Engineer: The target is a bacterial GYD domain-containing protein, or possibly one domain of it: MPIYITLYNWTDQGIHNVKDAPARIRQTCQSAEAGGGRVLGVFLTMGQYDLVAISEVPDDETYAASLLAQGMMGNVRSTSLRAFSEEEFEGIVGRLP

The starting antibody Fv, numbered sequentially along each chain, is: VH: EVQLQQSGPELVKPGASVKMSCKASGYTFTDHSMHWVKQKPGQGLEWIGYIFPLLDTIKYNEKFKGKATLTSDKSSSTAYMELSSLTSEDSAVYYCARDRPLDYWGQGTLVTVSA VL: DIVMTQSPATLSVTPGDRVSLSCRASQSVNKLLHWYRQKSHESPRLLIKYASELASGIPSRFSGSGSGSDFTLSINSVEPEDVGVYYCQNDKALPLTFGSGTKLEIK

Where does it sit?

Analyst: Over a target helix that ends at A34 and G35, and the loop leading to R38. Heavy CDR-H2 also reaches target P58, D59 and the helix carrying T62, A65 and S66, while the light chain meets R38. Every structure and effect on binding here is a computed estimate, not a measurement.

Engineer: What about heavy D to T at position 31 with heavy R to Y at position 100?

Analyst: The mutant comes out far behind in the prediction, with no reliable pose. Heavy D31 in CDR-H1 only grazes target Q27 and A34, and heavy R100 in CDR-H3 lies near the like-charged target R38. Removing that repulsion sounds helpful, but the paired edits cannot be judged separately.

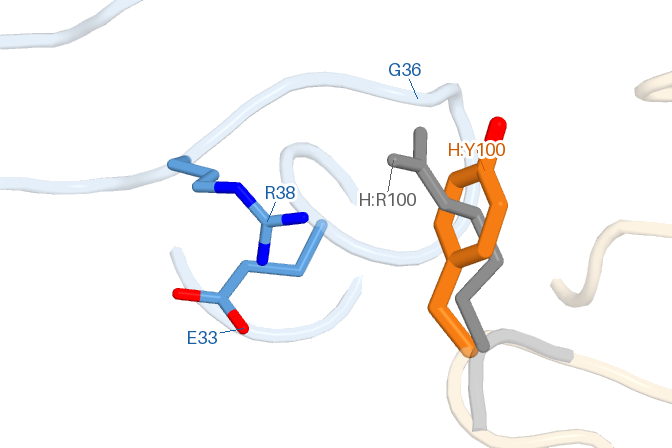
Heavy R100Y overlaid on the incumbent's pose near target E33, G36 and R38, with the old side chain gray, the new one orange and target residues blue. Only one of the repeated predictions is pictured each time, with dashes for its possible hydrogen bonds; the discussion ignores those that don't recur across predictions.

Engineer: And heavy L to R at position 55, in CDR-H2?

Analyst: The predicted effect is strongly negative. The leucine rests against target A65 and S66, whereas the mutant finds no dependable placement. That small, uncharged helical patch probably offers little to a charged side chain.

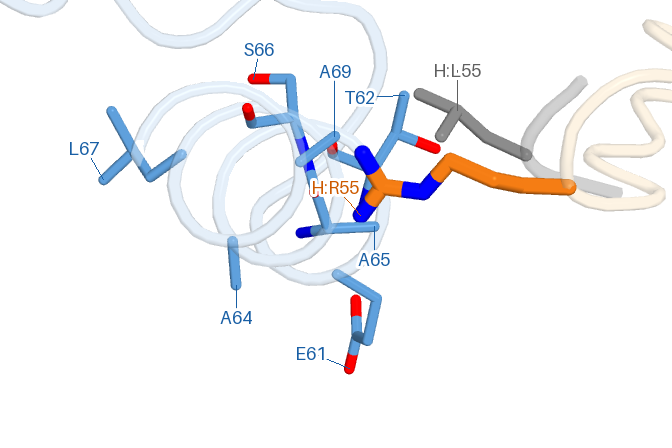
Heavy L55R overlaid on the incumbent's pose near target T62, A65, S66 and A69.

Engineer: Heavy S to V at position 33?

Analyst: It falls far behind in the prediction. This CDR-H1 serine hydrogen-bonds to the backbone of target A34. Valine is branched and has no hydroxyl, which may be why the pose becomes uncertain.

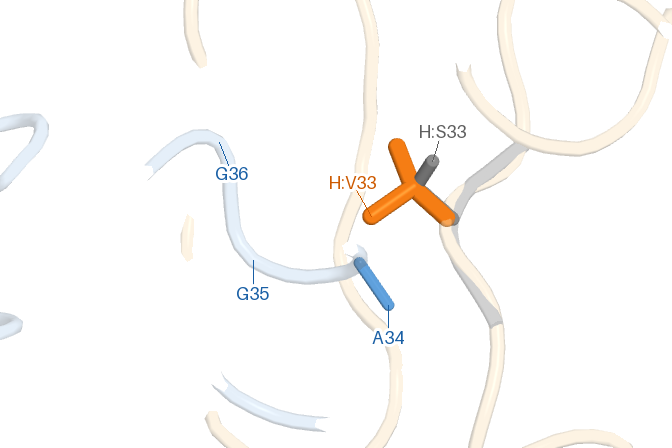
Heavy S33V overlaid on the incumbent's pose beside target A34, G35 and G36.

Engineer: How does heavy Y to T at position 50 fare?

Analyst: The predicted effect is negative and large, leaving no credible pose. This CDR-H2 tyrosine lies against target G35 and hydrogen-bonds to its backbone. Threonine keeps a hydroxyl but is probably too short to reach.

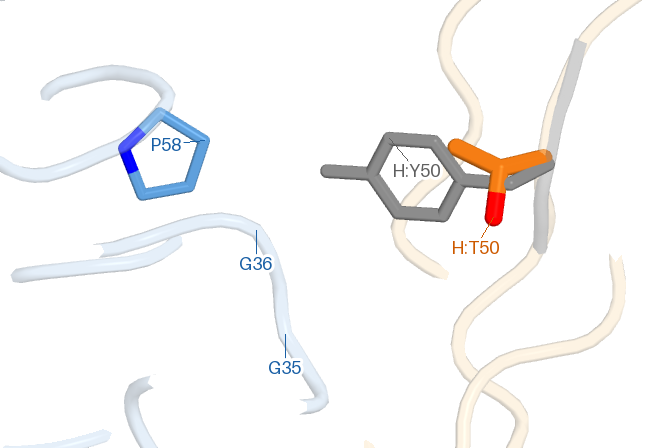
Heavy Y50T overlaid on the incumbent's pose near target G35, G36 and P58.

Engineer: What if heavy D to F at position 31 is the only edit?

Analyst: The mutant lands far behind in the prediction and cannot be placed reliably. The aspartate merely brushes target Q27 and A34, so its contacts do not explain the size of the loss.

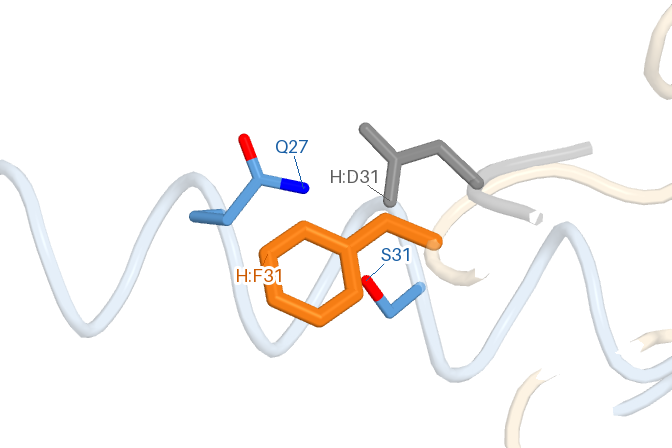
Heavy D31F with target Q27 and S31.

Engineer: Suppose heavy S to V at position 33 comes with light D to N at position 91.

Analyst: The predicted effect is sharply negative, and the pose is unresolved. Light D91 in CDR-L3 holds target R38 by a salt bridge and a backbone hydrogen bond, and asparagine lacks the charge. But the valine alone causes a large loss, so the light edit's cost is unknown.

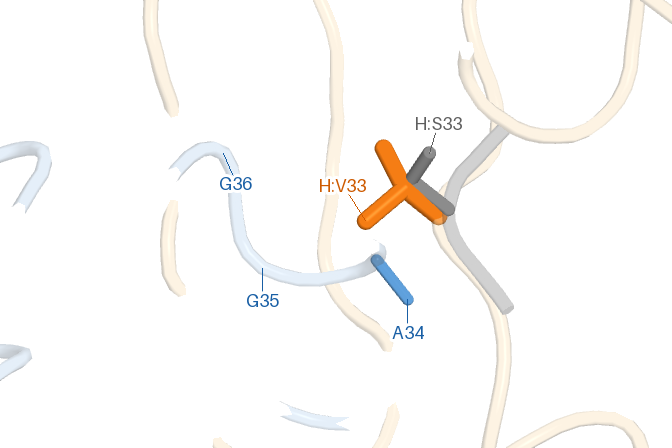
Heavy S33V overlaid on the incumbent's pose near target A34, G35 and G36.

Engineer: And heavy S to P at position 33 with light L to F at position 32?

Analyst: Together they come out far behind in the prediction, without a trustworthy pose. Proline cannot donate the serine's hydrogen bond to target A34, a plausible cause. Light L32 in CDR-L1 leans on target R38, but phenylalanine's own effect there is not isolated.

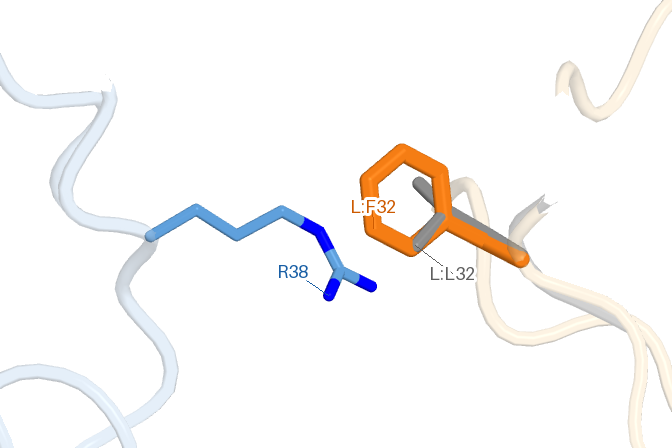
Light L32F overlaid on the incumbent's pose beside target R38.

Engineer: Heavy H to Y at position 32, in CDR-H1?

Analyst: That comes out behind in the prediction. Both rings only skim target A34, so the contacts give no reason for the drop.

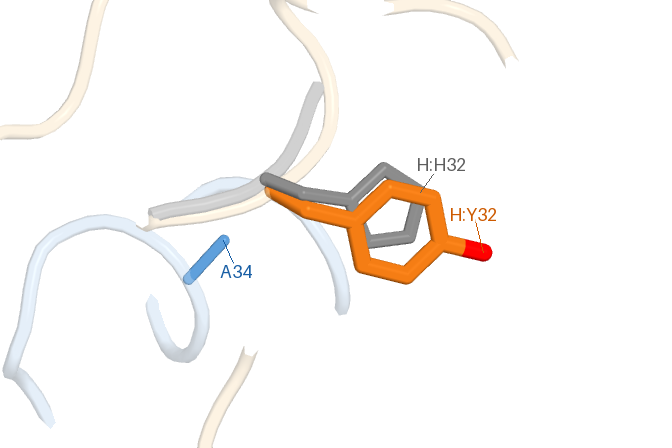
Heavy H32Y beside target A34.

Engineer: What does heavy F to Q at position 52 do?

Analyst: Its predicted effect is strongly negative. The CDR-H2 phenylalanine covers target A34 and G35, where minimal side chains leave room for a flat ring. Flexible, polar glutamine presumably covers them poorly, and no convincing pose emerges.

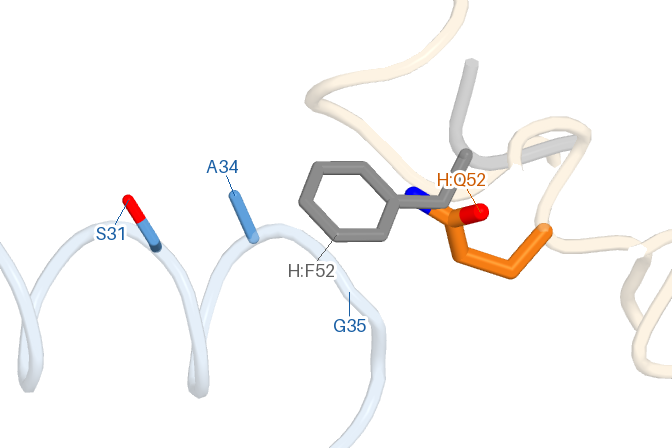
Heavy F52Q with target S31, A34 and G35.

Engineer: And heavy F to H at position 52?

Analyst: This mutant also trails far behind in the prediction, its placement uncertain. Histidine is a ring, but smaller and more polar, suggesting that target A34 and G35 favor a broad hydrophobic face.

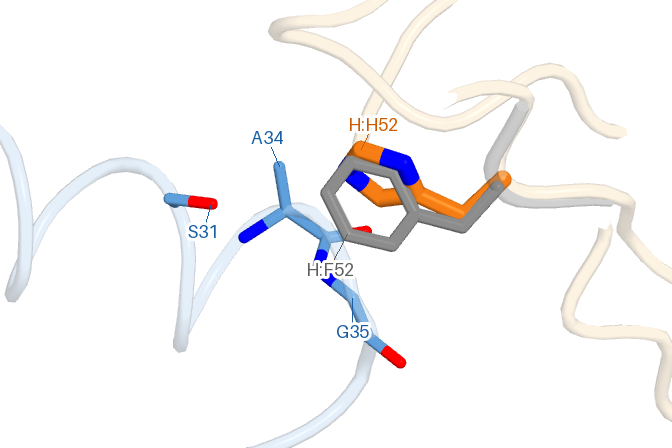
Heavy F52H overlaid on the incumbent's pose near target S31, A34 and G35.

Engineer: What about light L to E at position 32?

Analyst: The predicted effect is about neutral, so the starting design remains the incumbent. Packing against target R38 gives way to a salt bridge. However, light D91 loses its backbone hydrogen bond to R38, and light K92 now sits near that positive charge. The gain and losses may cancel.

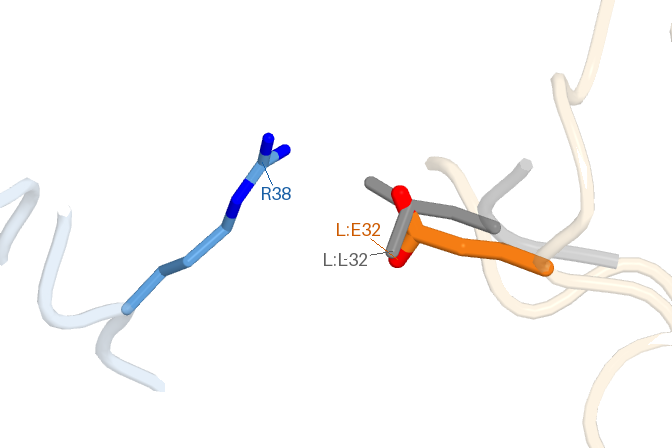
Light L32E beside target R38.

Engineer: Heavy Y to R at position 50, plus heavy D to M at position 99?

Analyst: The prediction puts this mutant far behind, with no clear pose. The tyrosine that bonds to and covers target G35 is gone, while heavy D99 in CDR-H3 hardly reaches target A34. Position 50 is the likelier cause, though either edit could contribute.

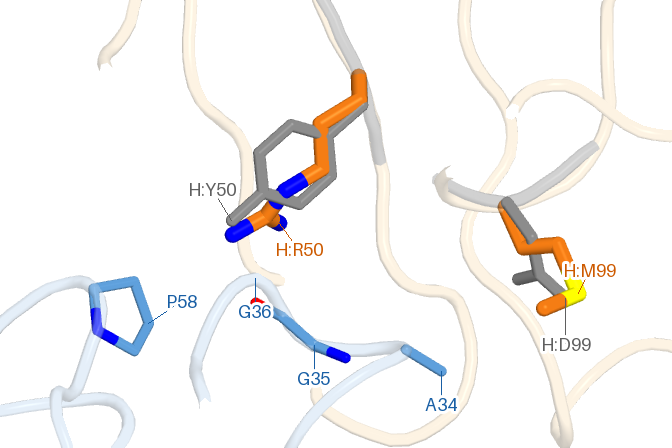
Heavy Y50R and D99M overlaid on the incumbent's pose near target A34, G35, G36 and P58.

Engineer: How about light L to Y at position 32?

Analyst: It comes out ahead in the prediction and becomes the incumbent. Like leucine, tyrosine lies against target R38, so no new contact explains the gain. An aromatic face may simply suit arginine's flat, charged group better.

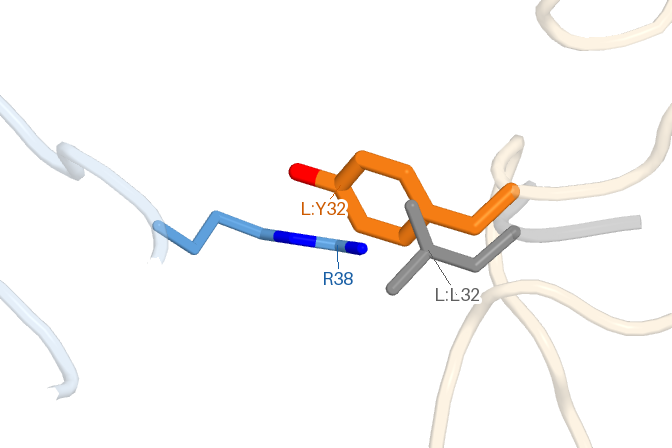
Light L32Y beside target R38.

Engineer: On that incumbent, heavy L to F at position 55 with heavy D to S at position 56?

Analyst: The predicted effect is positive, and both edits carry forward. Phenylalanine keeps the packing on target A65 and S66 and extends it to A69. Position 56 makes no lasting target contact before or after. Wider hydrophobic cover is a plausible reason, but the credit belongs to the pair.

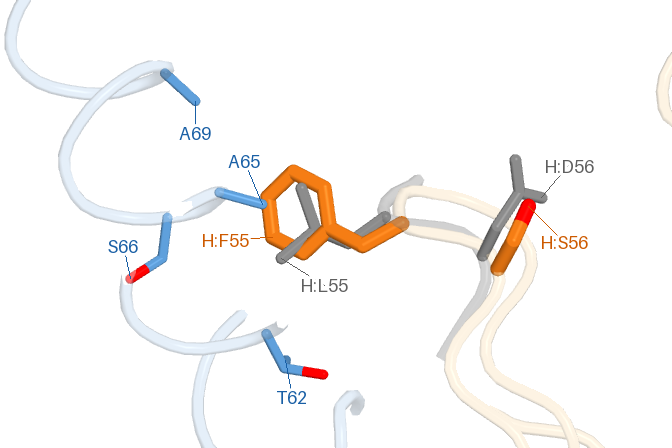
Heavy L55F and D56S with target T62, A65, S66 and A69.

Engineer: Heavy K to R at position 59, in CDR-H2?

Analyst: The mutant comes out behind in the prediction. Arginine retains the hydrogen bond to the backbone of target P58, but loses lysine's salt bridge with target D59 and its packing on both residues. Geometry seems to matter as well as charge.

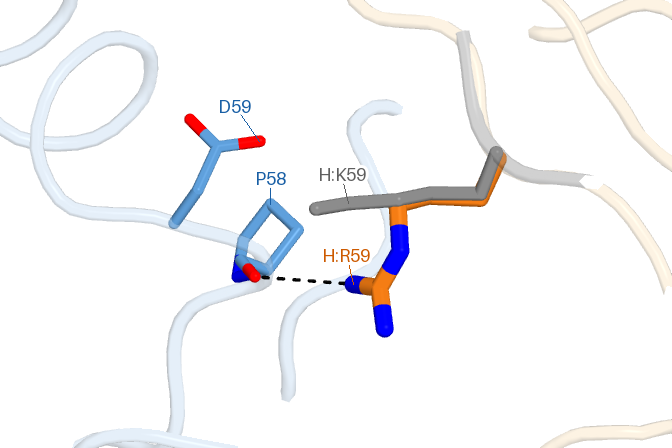
Heavy K59R with target P58 and D59.

Engineer: And heavy Y to S at position 50?

Analyst: The predicted effect is heavily negative, and the pose becomes unreliable. In the incumbent, tyrosine spans target G35 and G36 and bonds to the G35 backbone. As with threonine, a hydroxyl without the ring's reach appears insufficient.

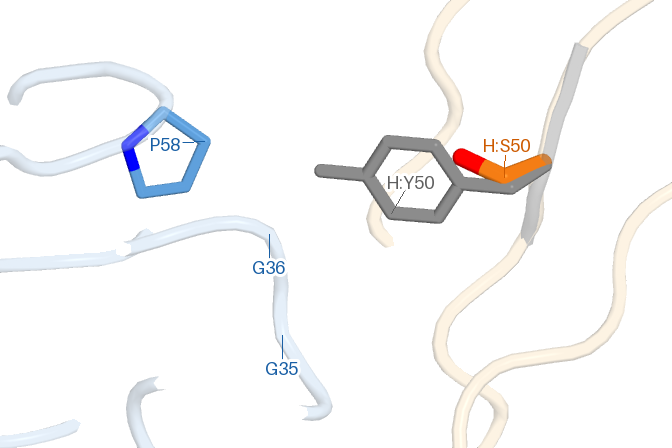
Heavy Y50S overlaid on the incumbent's pose near target G35, G36 and P58.

Engineer: What about light L to Y at position 96, in CDR-L3?

Analyst: This mutant moves ahead in the prediction and is the new incumbent. Leucine has no stable target contact, and tyrosine just grazes target G36. Yet heavy R100 gains a salt bridge with target E33, packing on G36 and a hydrogen bond to the G37 backbone, while heavy Y50 loses its packing on G36. The benefit is probably indirect, through repositioning heavy R100.

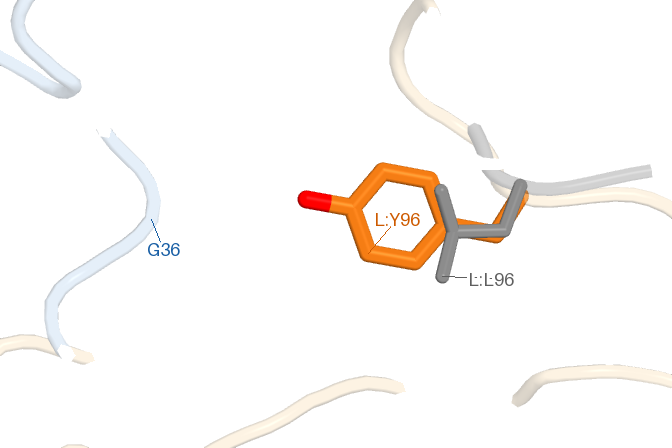
Light L96Y beside target G36.

Engineer: And heavy R to Y at position 100, now by itself?

Analyst: It drops far behind in the prediction. Tyrosine lies against target A34 and G36, but forfeits the E33 salt bridge, the hydrogen bonds to the G36 and G37 backbone and the packing on R38. Heavy T57 also loses its packing on target T62. Arginine's polar contacts apparently outweigh its repulsion from target R38.

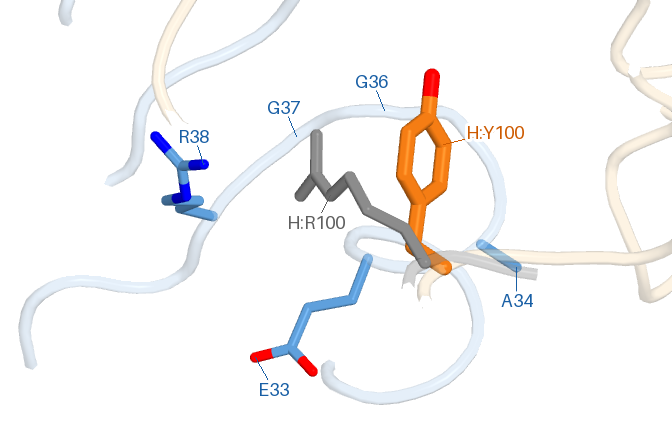
Heavy R100Y with target E33, A34, G36, G37 and R38.

Engineer: Which design is best overall?

Analyst: The incumbent carrying light L32Y and L96Y with heavy L55F and D56S. It comes out far ahead of the start in the prediction, with a confidently modelled interface. Its sequence is: VH: EVQLQQSGPELVKPGASVKMSCKASGYTFTDHSMHWVKQKPGQGLEWIGYIFPLFSTIKYNEKFKGKATLTSDKSSSTAYMELSSLTSEDSAVYYCARDRPLDYWGQGTLVTVSA VL: DIVMTQSPATLSVTPGDRVSLSCRASQSVNKYLHWYRQKSHESPRLLIKYASELASGIPSRFSGSGSGSDFTLSINSVEPEDVGVYYCQNDKALPYTFGSGTKLEIK

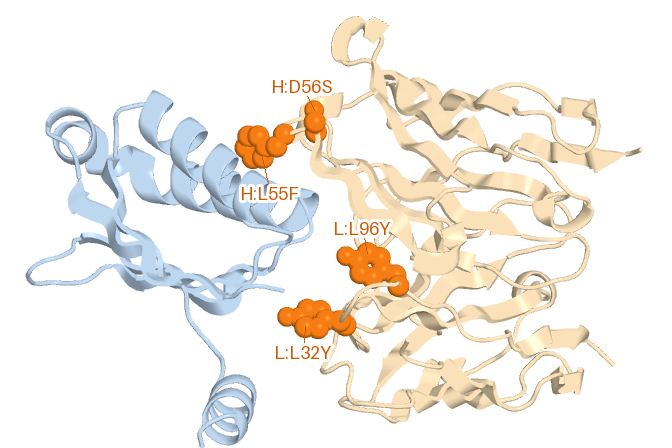
The final complex, with the target pale blue, the binder pale orange and the side chains that differ from the start as orange spheres.

Engineer: So what does this target want from a binder?

Analyst: The predictions favor hydrogen bonds to its exposed backbone and rings over its small residues. Around target A34 and G35, that means serine at heavy 33, tyrosine at heavy 50 and phenylalanine at heavy 52. Arginine at heavy 100 engages target E33, G36 and G37, apparently helped by tyrosine at light 96. Target R38 takes tyrosine at light 32 and aspartate at light 91, although that aspartate is never tested alone.

Along the other target helix, the predictions favor phenylalanine at heavy 55, accompanied by serine at heavy 56, while heavy T57 bonds to target T62. Lysine at heavy 59 suits target P58 and D59.

They disfavor shorter or more polar replacements for the rings at heavy 50 and 52, losing the hydroxyl at heavy 33, arginine at heavy 55 or 59, and tyrosine at heavy 100. Larger aromatics at heavy 31 and 32 are also predicted to hurt, even though those positions scarcely meet the target.